User: A loop phenylalanine, flanked by a tyrosine and a proline, stands out at this site on a HAD family hydrolase from Chloroflexota.

The target sequence is: MNIFFDTDYTILGVDGSLRPHVRELFQYLTLRGHKIYIWSGNGIRTKDIEKHRLSNFVTEYFEKPVHDYWANTSRLPTEDHPDVVIDDNLEIVAILGGIWVNQYYFPNKADIEMKAVKEIIRDIELSGTSENPRFRQLKF

The starting minibinder is: MSPEEIERLRREILAEAERRTPELKKQFKDEAVFEEARRLFILSLAQIRSEENMEDLLEAYIAFLEKLIAAQ

Here is the predicted structure of the unmutated complex.
């Protein structure tokens, strides 16, 4: 699957700190043959991902559209279309299908949202869906 | 820890933040930038259940305020 991660408040805090378990999640997704994409409303975030030594897991970096999410993502090459978006913005998750996570602003070592993302991806791998309330499946 | 102990610790951490930030707040050219950072700190504090993680949050918040001041 093509898995699109938002940056701010999803995998990075407001101070640029990395959310717990992101590396473990990226390792798992790569091992399972998923492709990891990074997109942000604040431009191309290559440097922030490199700072945390995660760039080797990333297939491509995109600027996130500020509106018309469906229309703008449909213009990507077919091989780069999102299958699952991971985002703290419920609207984008509801429109594109994916996993909503609580916002991550400042360091919290007890945060387990990325572990929950991993388990939801495992549910999707096994059955094509998940009963986890974070998961928003397209109703088409 | 009990919900009451967690809430007491949150109040103590917030009170400590309020003691340590008045001089930093004065250094902001735009007070709205300070107030937004404070709002995000309070929201994050509400999600934390251990004293160690609350103390880590406090120090990260102070460091972020100092970074914002330096960048203005």

How do they meet?

Model: All structures and binding effects here are computed, and none is measured. That phenylalanine is the target's Phe106, contacted by the binder's Ser44 on helix 2 and Leu57, Tyr61 and Phe64 on helix 3. Each trial alters the incumbent, the best design so far.

User: What does p.Ala60Leu do on helix 3?

Model: The modelled interaction gets weaker. The binder's Ala60 rests against the target's Pro107, and the leucine variant has no reliable placement. A branched side chain may be too large beside that rigid ring, so alanine stays.

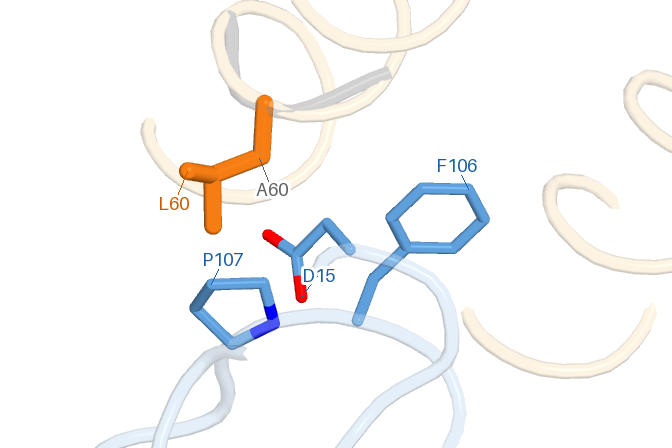
Overlay of p.Ala60Leu on the incumbent's pose near target Asp15, Phe106 and Pro107, with the old side chain gray, the new one orange and target residues blue. These views use one predicted model apiece and draw its polar contacts as dashes; the text goes by what most predictions agree on, which may be fewer bonds.

User: And p.Phe41Arg/p.Leu43Tyr, on helix 2?

Model: The pair is predicted to diminish binding and is dropped. In the incumbent, Phe41 grazes the target's Phe106 and Leu43 lies against its Tyr105. Adding charge or polarity beside these rings could be costly, but the variant's position is uncertain and neither substitution is isolated.

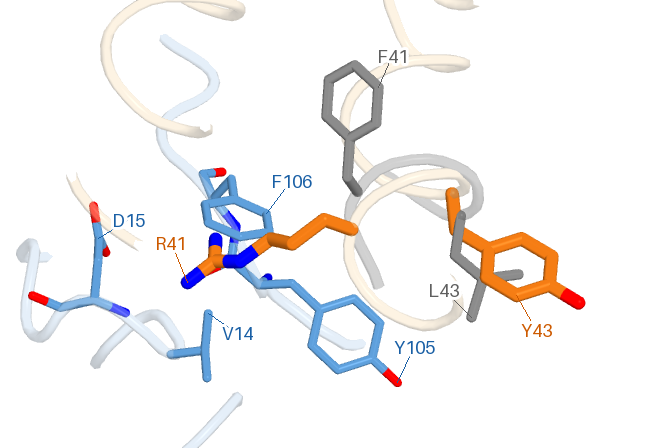
Overlay of p.Phe41Arg/p.Leu43Tyr near target Val14, Asp15, Tyr105 and Phe106.

User: How does p.Leu40Thr fare on the same helix?

Model: Predicted binding weakens, so leucine remains. Leu40 covers the target's Val14 and Tyr105, whereas the threonine variant finds no dependable fit. Shorter and more polar, threonine probably covers that hydrophobic patch poorly.

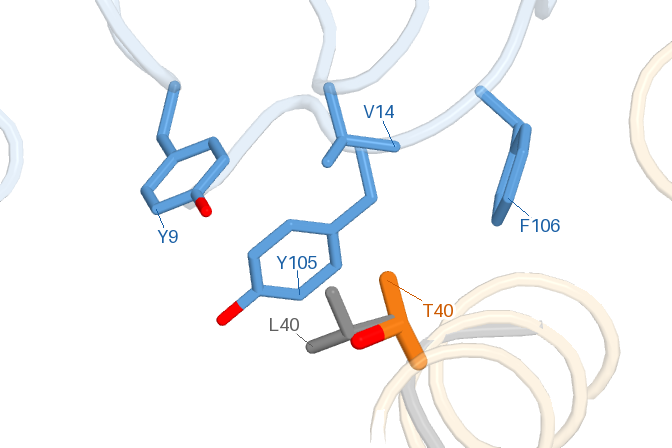
Overlay of p.Leu40Thr near target Tyr9, Val14, Tyr105 and Phe106.

User: What about p.Leu40Phe/p.Glu52Gln/p.Leu57Phe/p.Phe64Arg?

Model: The modelled interaction is weaker, and the incumbent stands. Glu52 has no lasting target contact, but Leu40 meets the target's Val14 and Tyr105, Leu57 its Phe106, and Phe64 its Val14, Asp15 and Phe106. Larger rings or the new charge might disrupt this packing; without a trustworthy arrangement, the cause stays open.

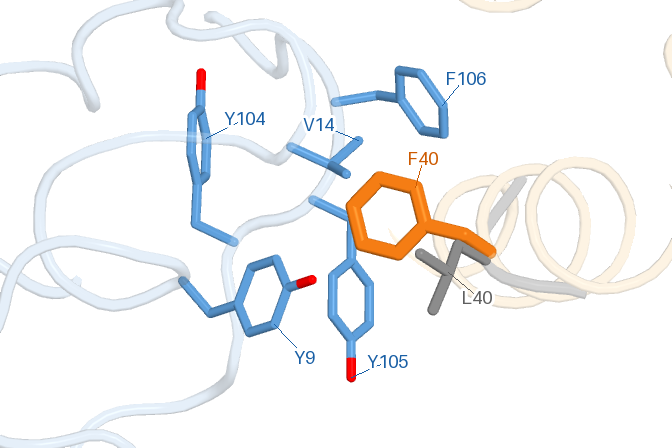
Overlay of p.Leu40Phe near target Tyr9, Val14, Tyr104, Tyr105 and Phe106.

User: What happens with p.Gln47Arg, on helix 2?

Model: It is predicted to diminish binding, so glutamine is retained. Gln47 only brushes the target's Gln103 and Asn108, and the arginine variant cannot be placed with confidence. Such light contacts do not explain the loss.

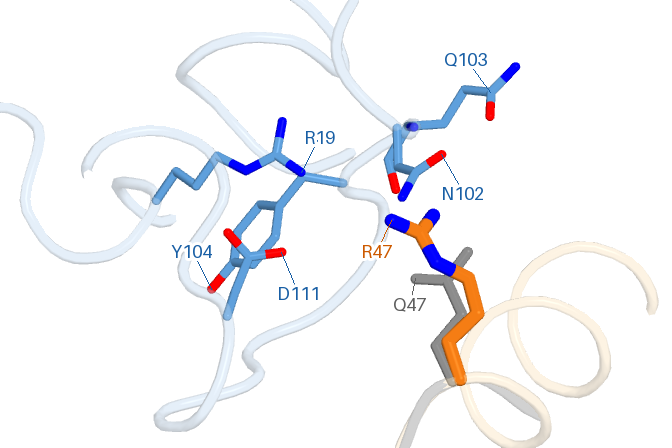
Overlay of p.Gln47Arg near target Arg19, Asn102, Gln103, Tyr104 and Asp111.

User: And p.Leu40Tyr/p.Ser44Val/p.Glu52Asp/p.Ala60Met?

Model: Computed binding falls, and none is kept. Apart from position 52, these add bulk where the binder already meets the target: Leu40 at Val14 and Tyr105, Ser44 at Phe106, and Ala60 at Pro107. Crowding is plausible, although no clear binding geometry emerges to confirm it.

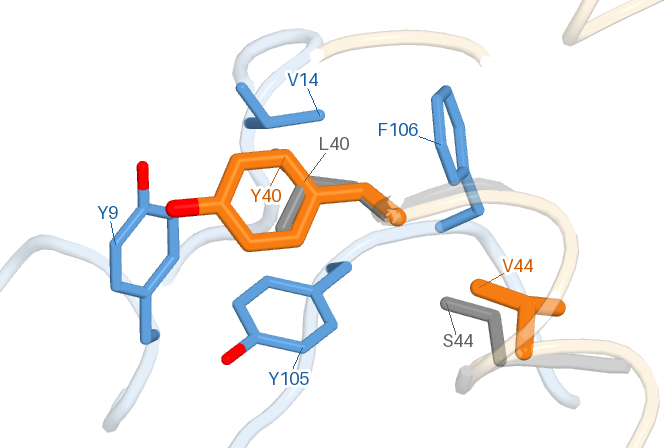
Overlay of p.Leu40Tyr/p.Ser44Val near target Tyr9, Val14, Tyr105 and Phe106.

User: What comes of p.Leu9Ala/p.Ile42Leu/p.Asn53Asp/p.Ala60Asp?

Model: A weaker modelled interaction leaves the incumbent unchanged. The binder's Leu9 and Ile42 make no consistent target contact, while Asn53 skims the target's Asn108, Lys109 and Ala110. Aspartate at 60 would put a charge against the nonpolar Pro107, a possible culprit, but the variant's placement is unresolved and any substitution could contribute.

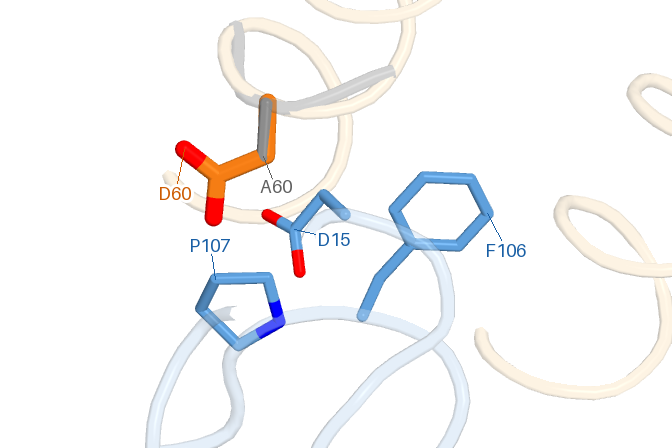
Overlay of p.Ala60Asp near target Asp15, Phe106 and Pro107.

User: What does p.Tyr61Phe do on helix 3?

Model: It is predicted to boost binding and gives a new incumbent. Both rings sit against the target's Phe106, so the contacts alone do not explain the gain. Losing the hydroxyl may suit the nonpolar surroundings in this design.

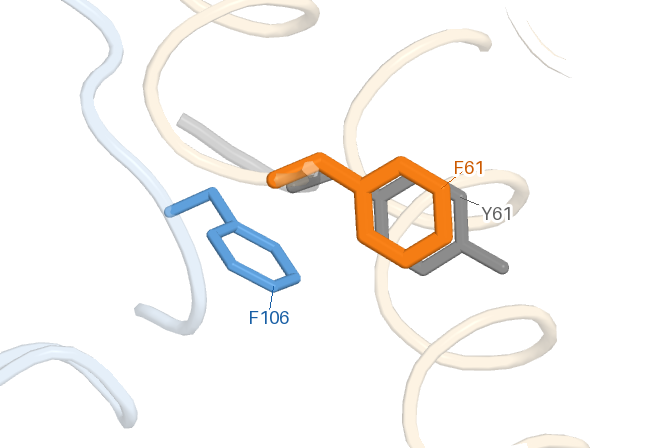
Close-up of p.Tyr61Phe with target Phe106.

User: And p.Ala37Gly, on helix 2?

Model: The modelled interaction gets much weaker, so alanine stays. Ala37 makes only glancing contact with the target's Phe106, yet the glycine variant has no convincing placement. Glycine favors helices less than alanine and may loosen the one that presents binder residues 40 to 44.

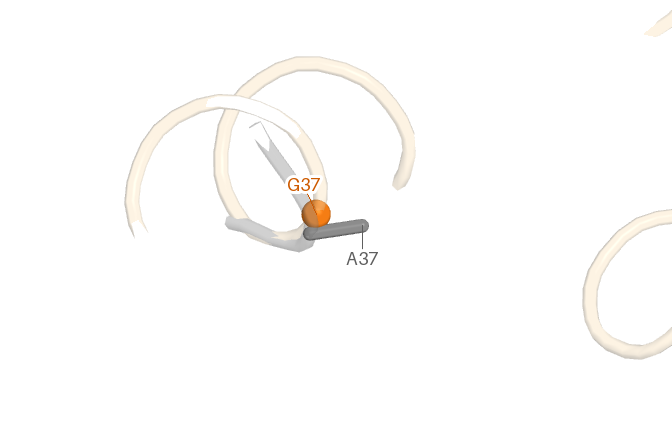
Overlay of p.Ala37Gly, with no target residue near enough to draw.

User: How does p.Leu40Met/p.Phe64Tyr fare?

Model: Predicted binding strengthens, and both are carried forward. Met40 keeps leucine's contacts with the target's Val14 and Tyr105 and also reaches Phe106, perhaps because its unbranched chain is more adaptable. Tyr64 retains the target's Val14 and Phe106 but leaves Asp15. Meanwhile, the binder's Ser44 and Ala60 lose their packing on Phe106 and Pro107, respectively. The gain belongs to the pair.

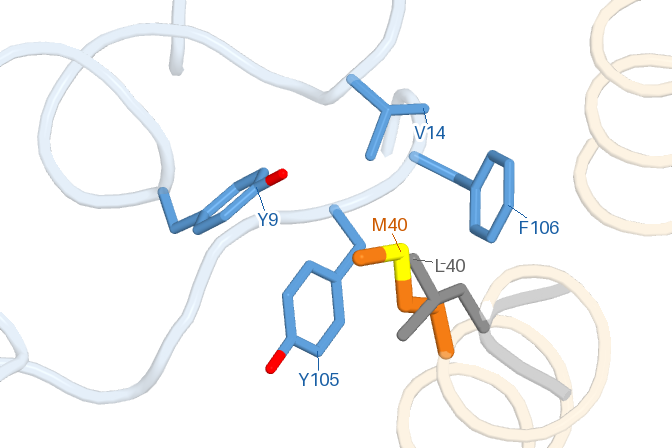
Close-up of p.Leu40Met with target Tyr9, Val14, Tyr105 and Phe106.

User: What about p.Leu57Ala, on helix 3?

Model: The modelled interaction gets much stronger, making this the incumbent. Leu57 presses against the target's Phe106, whereas alanine only grazes Phe106 and Pro107. Elsewhere, the binder's Phe41 and Ser44 now pack against Phe106, and its Gln47 hydrogen-bonds to the backbone of the target's Gln103. Removing bulk seems to let the loop settle against helix 2, so a residue can make a contact and still obstruct a better fit.

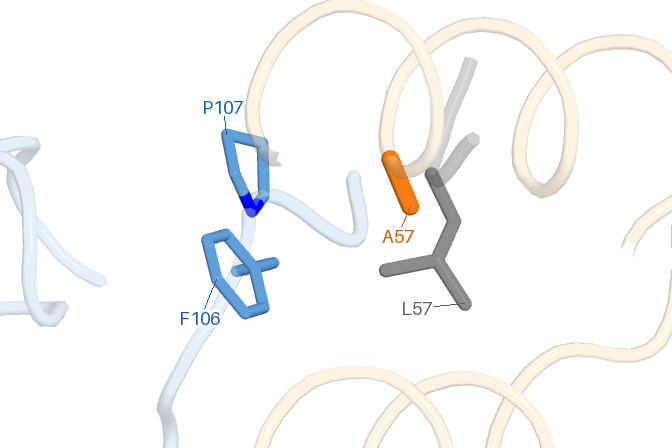
Close-up of p.Leu57Ala with target Phe106 and Pro107.

User: And p.Pro22Ala/p.Leu43Phe/p.Asp56Glu/p.Phe61Tyr?

Model: Together they are predicted to boost binding, and all enter the incumbent. Phe43 keeps the target's Tyr105 and extends to its Gln103, as a broader side chain might. Glu56 preserves the salt bridge to the target's Lys109 and adds contact with Pro107. Position 61 stays against Phe106, and position 22, on helix 1, has no steady target contact either way. The binder's Gln47 loses its hydrogen bond. No single substitution can take the credit.

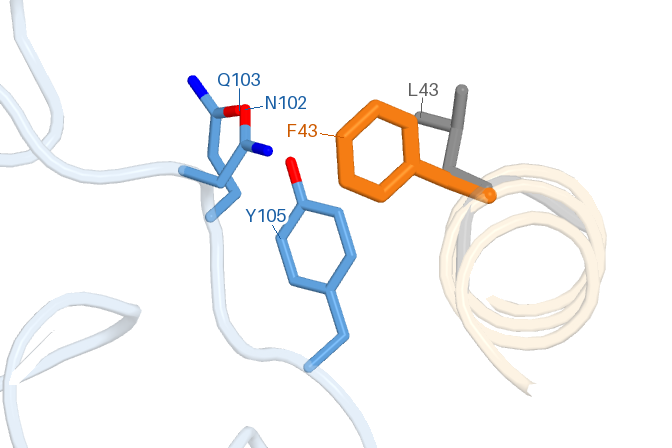
Close-up of p.Leu43Phe with target Asn102, Gln103 and Tyr105.

User: What happens with p.Met40Tyr/p.Ile48Gln?

Model: Computed binding drops sharply, and both are rejected. Met40 by now packs only against the target's Tyr105; tyrosine adds Val14. In a binder loop, Gln48 keeps isoleucine's contact with the target's Asn108 and hydrogen-bonds to the Pro107 backbone. The binder's Tyr64 also gains the target's Asp15. However, Ser44 loses the hydrogen bond it makes in the incumbent to the Phe106 backbone, suggesting that the added contacts come at the expense of the central fit.

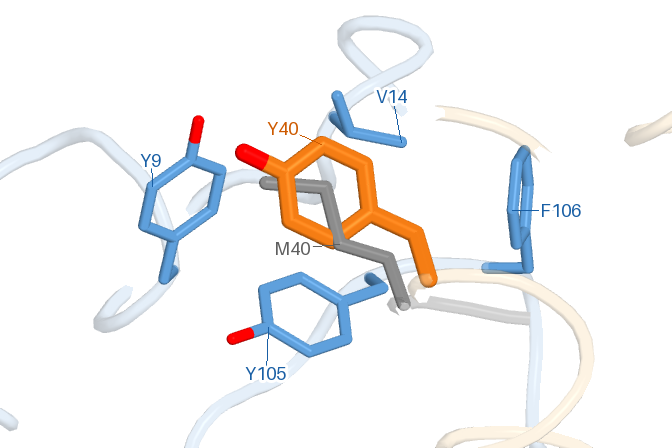
Close-up of p.Met40Tyr with target Tyr9, Val14, Tyr105 and Phe106.

User: What does p.Tyr61Phe do in this background?

Model: Predicted binding is essentially unchanged, so tyrosine stays. Either ring lies against the target's Phe106. The earlier advantage of phenylalanine apparently depends on the surrounding residues.

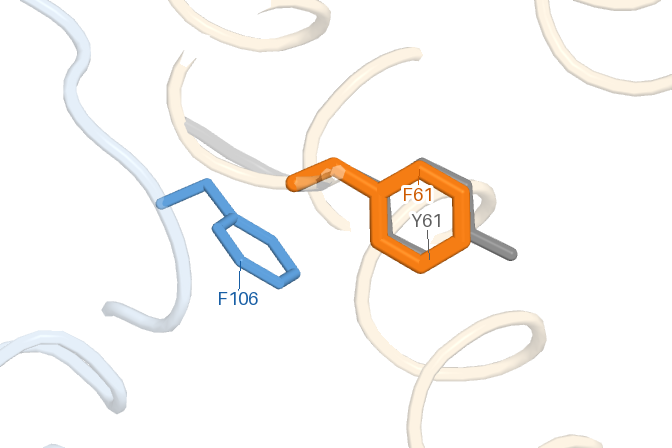
Close-up of p.Tyr61Phe with target Phe106.

User: And p.Glu56Asp, on helix 3?

Model: The modelled interaction holds about level, and glutamate remains. The shorter aspartate gives up the target's Pro107 but keeps the salt bridge to Lys109, which suggests that the extra packing adds little.

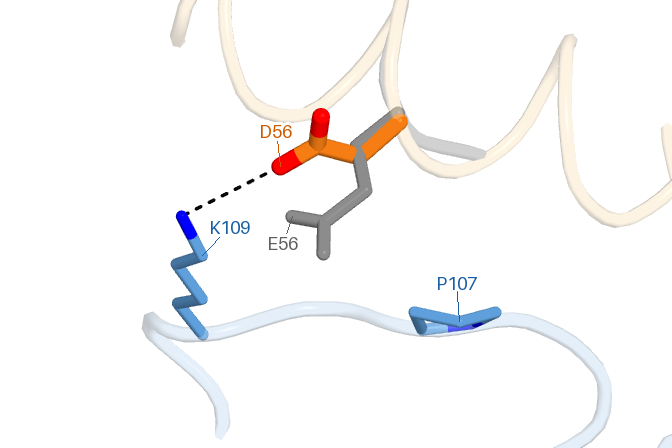
Close-up of p.Glu56Asp with target Pro107 and Lys109.

User: What about p.Met40Tyr/p.Phe41Leu/p.Ile48Leu/p.Ala60Leu?

Model: This set is predicted to diminish binding greatly and is discarded. In the incumbent, these positions meet the target's Tyr105, Phe106, Asn108 and Pro107, respectively, while the variant has no reliable placement. Tyr40 and Leu60 each appear in earlier weaker designs, so excess bulk is a reasonable suspicion, though the loss of the Phe41 ring could also matter.

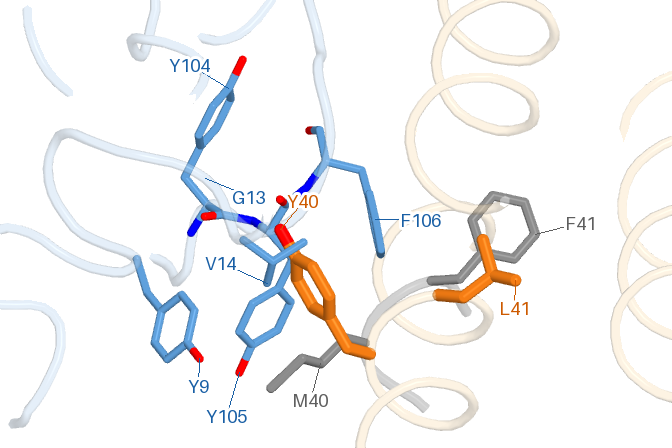
Overlay of p.Met40Tyr/p.Phe41Leu near target Tyr9, Gly13, Val14, Tyr104, Tyr105 and Phe106.

User: Which design is best overall?

Model: The incumbent carries p.Pro22Ala/p.Leu40Met/p.Leu43Phe/p.Asp56Glu/p.Leu57Ala/p.Phe64Tyr relative to the start. Its modelled interaction is much stronger, and its interface is predicted with confidence.

Its sequence is: MSPEEIERLRREILAEAERRTAELKKQFKDEAVFEEARRMFIFSLAQIRSEENMEEALEAYIAYLEKLIAAQ

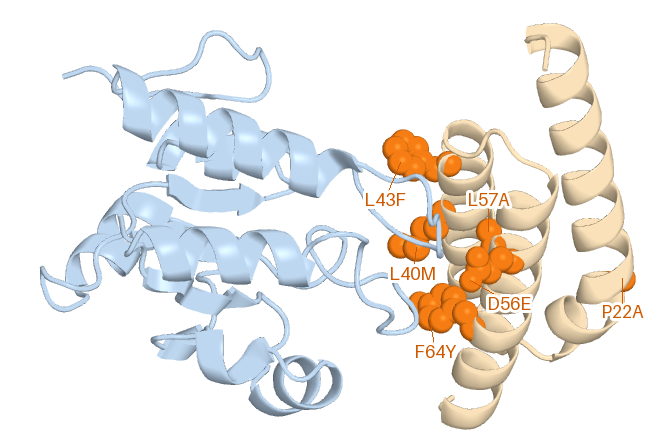
The whole final complex, with the target pale blue, the binder pale orange and side chains that differ from the start as orange spheres.

User: What does this target want from a binder?

Model: The predictions favor an aromatic surround for the target's Phe106, with room for its loop to settle. The binder's Phe41, Tyr64 and either tyrosine or phenylalanine at 61 supply the rings, and Tyr64 also covers the target's Val14. Small residues appear to supply the room: alanine at 57, the clearest single gain, alanine at 60 against Pro107, and Ser44, which hydrogen-bonds to the Phe106 backbone.

Around that center, the favored design sets flexible, nonpolar Met40 and aromatic Phe43 against the target's Tyr105, Ile48 against its Asn108, and an acid of either length at 56 opposite its Lys109.

The predictions argue against glycine at binder position 37, threonine at 40, arginine at 47, and leucine at 57 or 60. Rings at 40 and a charge at 60 also look unfavorable, although they appear only alongside other substitutions. Extra contacts are worth little if they disturb the fit around the target's Phe106.